A tyrosine, the only aromatic residue in the site, sits on a strand near a helix bearing both acidic and hydrophobic side chains. This surface belongs to a DUF1659 domain-containing protein from Caldanaerobius, and the binder is a nanobody. All structures and binding effects described here are computed, not measured.

Target sequence: MAVTFNLNGSRLTIEYDGGVDEQGRKIVLRGNYNIKASAADQDVMDAAITIANLQKYPVSQILRQNTGILTQEA

Starting nanobody: QVQLQESGGGLVQAGGSLRLSCAASGRTEGIKNMAWFRQTPGKEREFVAAILGSGDVNLYADSVKGRLTISRGNAKNTVSLQMNVLKPDDTAVYYCAAVSRRGGSLRPYWGQGTQVTVSS

Predicted structure:
């Protein structure tokens, strides 16, 4: 019985450093974007850098999440 | 040094469609990535979609997923935004943006915007 993971979606999250609040806690700002599941990581990184250059907040982290469907063959 | 010109905005009823275009002119040699943002009064500019050069990577905000499609136009340095199943919440000024690499640094450029108004 084979199990197949069929990638069907990907998300890019850019986390920005928003400074600190009045209690000294870190403020994290996020941009979330849907991307083609087939996009190469280098292209996704280039996308994140392009978006970040259009905004003024410092980038703290760039994340990619891939989503798929598991299917079990009979 | 780079000029971006949006077109295609207007008034449309909810459920309708519009197609926005943006053309880059001037010193465009370093432009590989183009994007659309939108802004309503009193709010910060919101990312809508981006299309990236040689990889043709397309990015979309969650709020427009499945309804808006970014594509390259026939001309180099032209992008289009096909907007379907429009909702009143899509009402905004839509801005074209591009990033150019000049002298080892990335430089952002913005268009003047085109108004999209979606009536109920």
């Amino acid at each position: 019985m084979a199990v197949t993971f069929n990638l069907n979606g990907s998300r890019l999250t850019i986390e920005y450093d928003g400074g600190v609040d009045e209690q000294g806690r870190k403020i994290v700002l996020r941009g979330n974007y849907n991307i083609k599941a087939s996009a190469a990581d280098q292209d996704v990184m280039d996308a994140a850098i392009t978006i970040a250059n259009l905004q003024k907040y410092p980038v703290s982290q760039i994340l990619r999440q891939n989503t798929g469907i598991l299917t079990q063959e009979a | 040094q780079v000029q971006l010109q949006e077109s295609g905005g207007g008034l449309v009823q909810a459920g309708g469609s519009l197609r926005l275009s943006c053309a880059a002119s001037g010193r465009t040699e370093g432009i590989k990535n183009m994007a659309w943002f939108r802004q309503t009064p009193g709010k910060e500019r919101e990312f809508v979609a981006a299309i990236l050069g040689s990889g043709d990577v397309n990015l979309y905000a969650d709020s427009v997923k499945g309804r808006l499609t970014i594509s390259r136009g026939n001309a180099k340095n032209t992008v289009s935004l096909q907007m379907n199943v429009l909702k009143p919440d899509d009402t905004a000024v839509y801005y074209c943006a591009a990033v150019s690499r000049r002298g080892g640094s990335l430089r952002p450029y913005w268009g003047q915007g085109t108004q999209v108004t979606v009536s109920s």

Numbering is sequential along each chain, without an antibody scheme. Each step makes substitutions in the parent, the best design so far. The first parent has no reliably predicted placement on the target.

What happens with proline in place of both Asn33 in CDR1 and Val99 in CDR3, plus methionine in place of Ala97?

Result: The variant ranks lower. Its placement is also uncertain, so contacts offer no explanation.

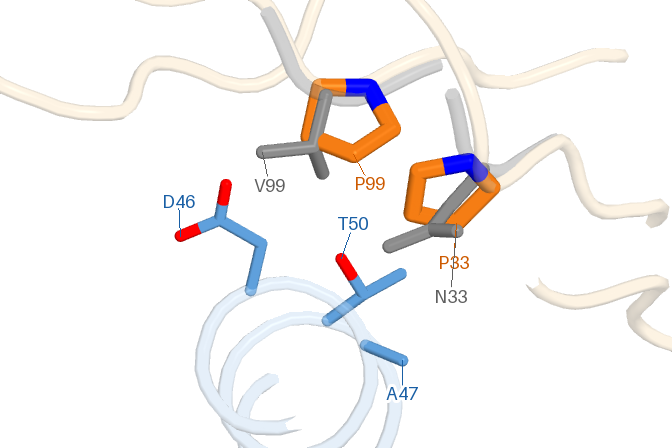
Prolines at binder positions 33 and 99 near target Asp46, Ala47 and Thr50, with the old binder laid onto the new pose (old side chains gray, new orange, target blue). Dashes in these pictures mark polar contacts in a single prediction; the description keeps to bonds found in a majority of the models.

How about lysine in place of Asn58 in CDR2 and isoleucine in place of Leu106 in CDR3?

Result: The prediction is essentially unchanged, and the parent stays. Ile106 rests against target Asn53, while Lys58 finds no consistent partner.

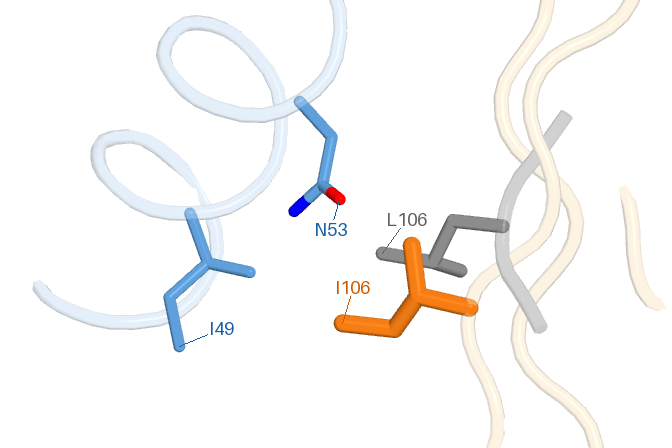
Isoleucine in place of Leu106, with target Ile49 and Asn53.

What follows from lysine in place of Gly55, tyrosine in place of Ala97 and serine in place of Leu106?

Result: Together they are predicted to impair binding. With no dependable pose, the cause cannot be traced.

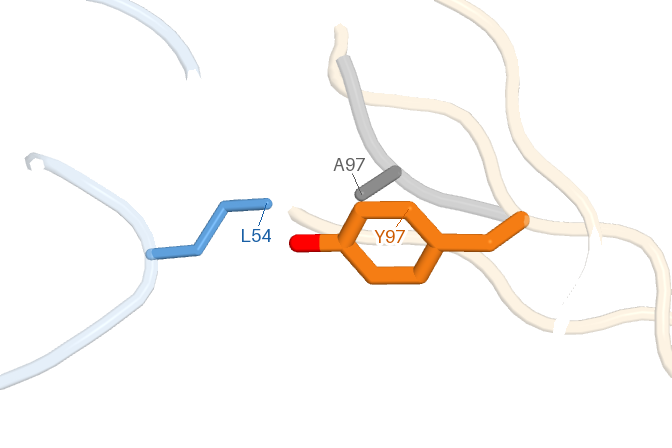
Tyrosine in place of Ala97, with target Leu54.

What about tyrosine in place of Asn33, and isoleucine in place of both Val57 and Pro108?

Result: The set is predicted to be tolerated but is not kept. The added bulk leaves the pose unresolved.

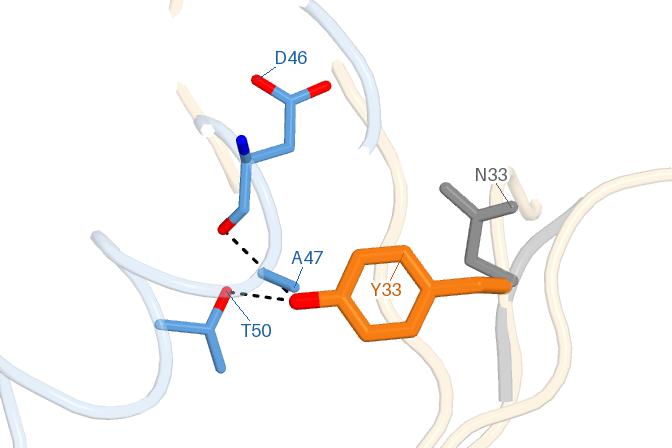
Tyrosine in place of Asn33 near target Asp46, Ala47 and Thr50, with the old binder laid onto the new pose.

How does the binder fare with alanine in place of Asn58 and tyrosine in place of both Leu106 and Arg107?

Result: It ranks level with the parent, which remains. Even with two more aromatic rings in CDR3, no clear placement emerges.

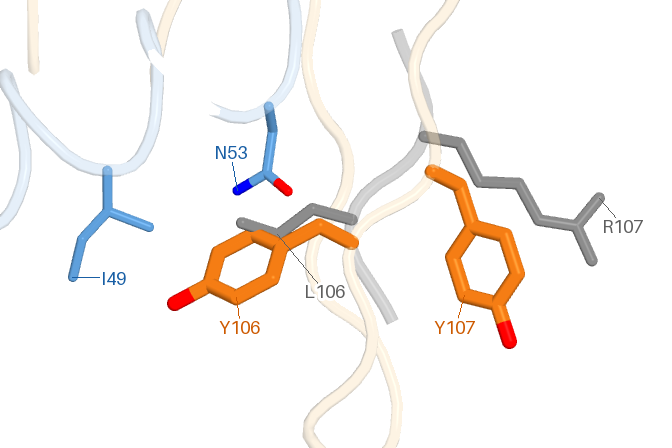
Tyrosines in place of Leu106 and Arg107, with target Ile49 and Asn53.

And alanine in place of Asn58 alone?

Result: The ranking scarcely moves, and the substitution is dropped. Ala58 makes no lasting contact, suggesting that this side chain matters little.

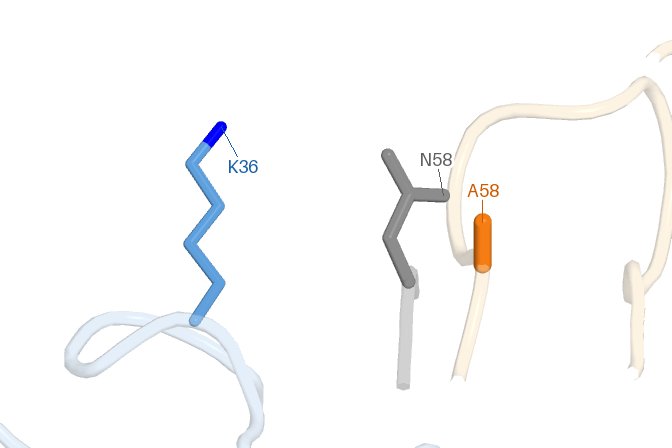
Alanine in place of Asn58, with target Lys36.

What comes of aspartate in place of Asn33, leucine in place of Asn58 and lysine in place of Leu59?

Result: This variant comes out behind in the prediction. Its pose is too uncertain to show why.

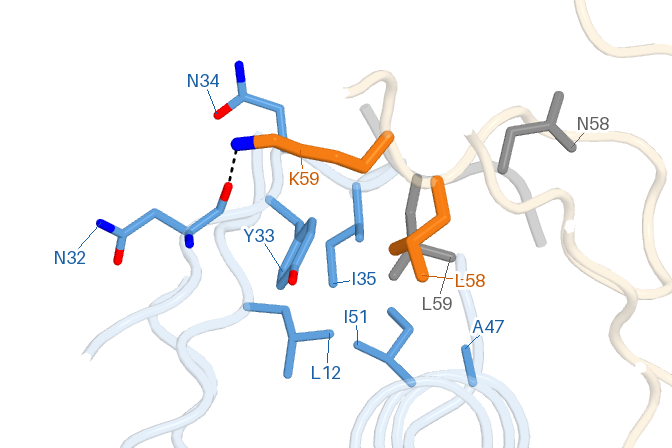
Leucine and lysine at binder positions 58 and 59, with target residues including Tyr33, Asn34 and Ile35.

What does glycine in place of Leu59, in CDR2, do?

Result: It is predicted to be tolerated, without displacing the parent. Lacking a side chain, Gly59 only grazes target Tyr33 and Asn34.

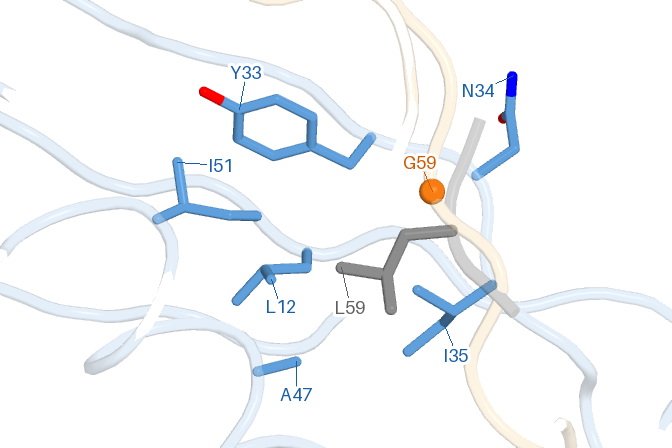
Glycine in place of Leu59, with target residues including Tyr33 and Asn34.

What about valine in place of Leu52, also in CDR2?

Result: The variant is expected to be a stronger binder and becomes the parent. The nanobody now has a defined pose, with Val52 against Ala47 on the target helix. A shorter hydrophobic side chain plausibly lets the loop sit closer to that small residue.

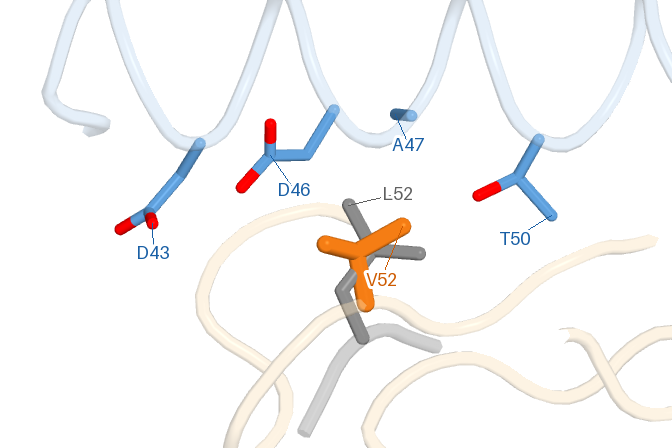
Valine in place of Leu52, with target Asp43, Asp46, Ala47 and Thr50.

What happens with glutamate in place of Asp56, phenylalanine in place of Leu59 and threonine in place of Pro108?

Result: The combination ranks lower. In the parent, Asp56 lies near the like-charged target Asp43, Leu59 nestles among target Leu12, Tyr33, Ala47 and Ile51, and Pro108 brushes target Leu54. The variant loses its clear pose. Glutamate retains the negative charge and phenylalanine may crowd the hydrophobic patch, but neither is tested alone.

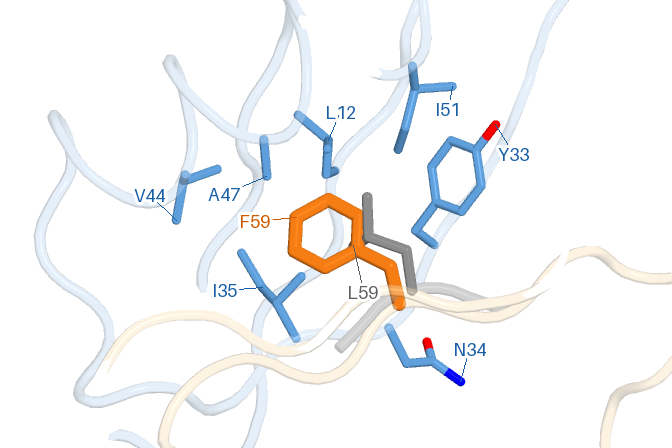
Phenylalanine in place of Leu59, with target residues including Leu12, Tyr33, Ala47 and Ile51.

How about asparagine in place of Ser54, leucine in place of Val57 and tyrosine in place of Leu106?

Result: These are predicted to improve binding, and all three carry forward. Where Val57 met only target Asp43, Leu57 also reaches Ile35, Ala39 and Val44. Tyr106 lies on target Ile49 and Asn53 as leucine did, and binder position 54 has no stable contact before or after.

Elsewhere, Val52 gains target Asp43 and Asp46, and Asp56 gains a backbone hydrogen bond to target Lys36, while binder Glu44 leaves target Lys56. Leucine's longer reach into a nonpolar patch is a plausible contributor, though the three substitutions share the credit.

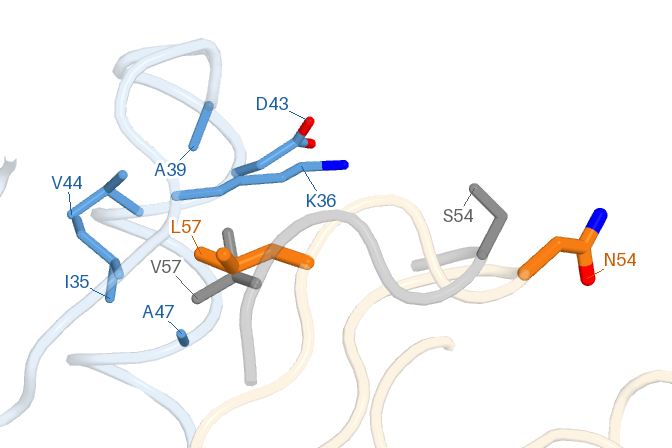
Asparagine and leucine at binder positions 54 and 57, with target residues including Ile35, Ala39, Asp43 and Val44.

What follows from serine in place of Asn33 and isoleucine in place of Asp56?

Result: The variant is expected to be a much weaker binder. Ser33 keeps asparagine's hydrogen bond and packing with target Thr50. Ile56 keeps the backbone bond to target Lys36 and removes the like charge beside Asp43. Val52 does slip off target Asp46, and Leu57 off Ala39, but the contacts do not readily explain so large a drop.

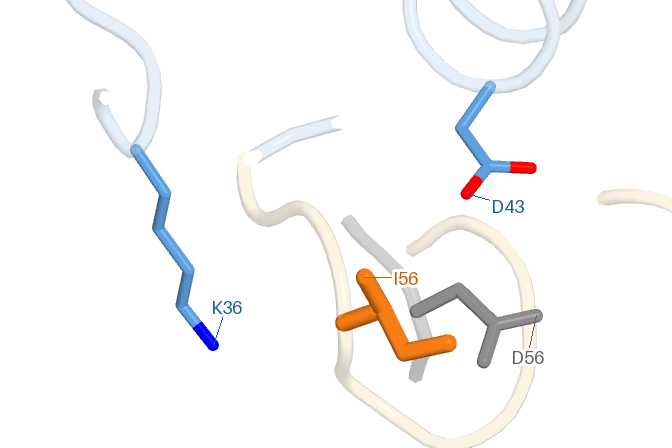
Isoleucine in place of Asp56, with target Lys36 and Asp43.

What about glutamate in place of Leu59, asparagine in place of Val99 and leucine in place of Pro108?

Result: The prediction puts this variant far behind. In the parent, Leu59 covers target Tyr33, Ile35 and Ala47, Val99 covers Thr50, Asn53 and Leu54, and Pro108 is peripheral. The variant has no trustworthy pose. Burying charged or polar groups against largely nonpolar surfaces is a likely cost.

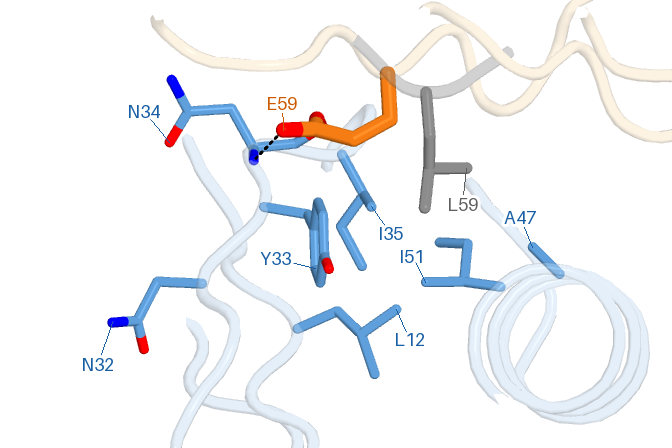
Glutamate in place of Leu59, with target residues including Tyr33, Ile35 and Ala47.

How does the binder fare with glycine in place of Asn33 and arginine in place of Asp56?

Result: The pair is predicted to be advantageous and enters the parent. Arg56 preserves the backbone bond to target Lys36, and now lies against Asp43 and forms a salt bridge with it. Gly33 gives up the hydrogen bond to target Thr50 and hardly reaches it. Turning repulsion into attraction probably helps, though glycine's part cannot be separated.

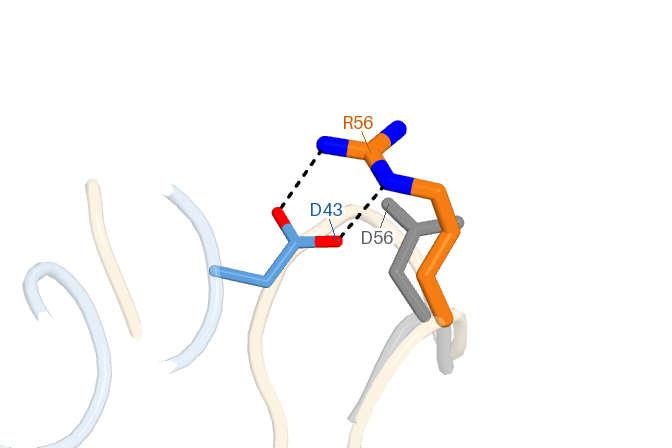
Arginine in place of Asp56, with target Asp43.

What comes of phenylalanine in place of Gly33, methionine in place of Leu57 and leucine in place of Tyr106?

Result: They are predicted to be severely damaging. The pose shifts as Phe33 presses on target Ala47 and Thr50. Met57 misses target Ile35, and Leu106 trades Ile49 and Asn53 for a glancing touch on Thr50. Val52 loses target Asp46 and Ala47, and Arg56 loses its bond to Lys36.

New contacts do not compensate: binder Tyr60 forms a backbone hydrogen bond with target Asn34, and binder Asp62 pairs with target Arg11 and touches Asn32. The bulky phenylalanine may be levering the nanobody out of position.

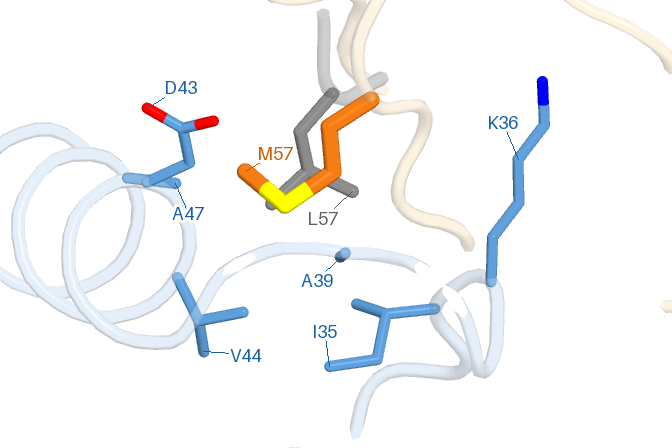
Methionine in place of Leu57, with target residues including Ile35, Ala39, Asp43 and Val44.

What happens with glutamine in place of Leu57, isoleucine in place of Leu59 and threonine in place of Val99?

Result: The variant ranks lower. Gln57 keeps target Ile35 and hydrogen-bonds to the Lys36 backbone, but abandons Ala39, Asp43 and Val44. Ile59 matches leucine's contacts, while Thr99 retains target Thr50 and loses Asn53 and Leu54. The lost packing seems to outweigh the new bond.

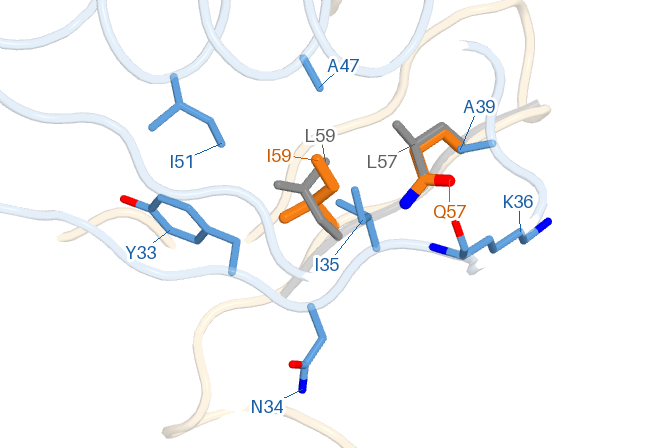
Glutamine and isoleucine at binder positions 57 and 59, with target residues including Tyr33, Ile35, Lys36 and Ala39.

The best design overall carries Gly33, Val52, Asn54, Arg56, Leu57 and Tyr106. It ranks far above the start, and its interface is predicted with confidence.

Final nanobody: QVQLQESGGGLVQAGGSLRLSCAASGRTEGIKGMAWFRQTPGKEREFVAAIVGNGRLNLYADSVKGRLTISRGNAKNTVSLQMNVLKPDDTAVYYCAAVSRRGGSYRPYWGQGTQVTVSS

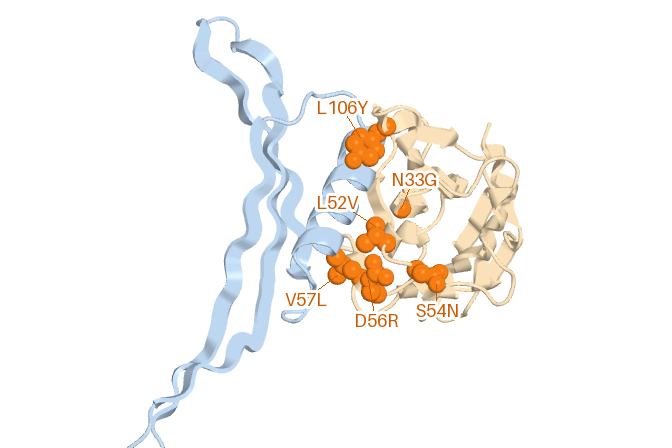
The final complex, target pale blue and binder pale orange, with side chains that differ from the start as orange spheres.

For this target, the predictions favor mostly hydrophobic packing, complemented by a positive charge. In CDR2, they favor a compact valine at position 52 against target Ala47, arginine at 56 opposite Asp43, leucine at 57 reaching Ile35, Ala39 and Val44, and an aliphatic residue at 59 against Tyr33, Ile35, Ala47 and Ile51. In CDR3, Val99 covers target Thr50, Asn53 and Leu54, while Tyr106 lies on Ile49 and Asn53. Binder Ala97 and framework Phe37 and Trp110 also meet target Leu54, and framework Phe47 rests on Tyr33 and Ile51.

On the evidence of combined substitutions, the predictions argue against an acidic residue at binder position 56, a charge at 59, polar residues at 57 or 99, and a bulky ring at 33 once the pose is established.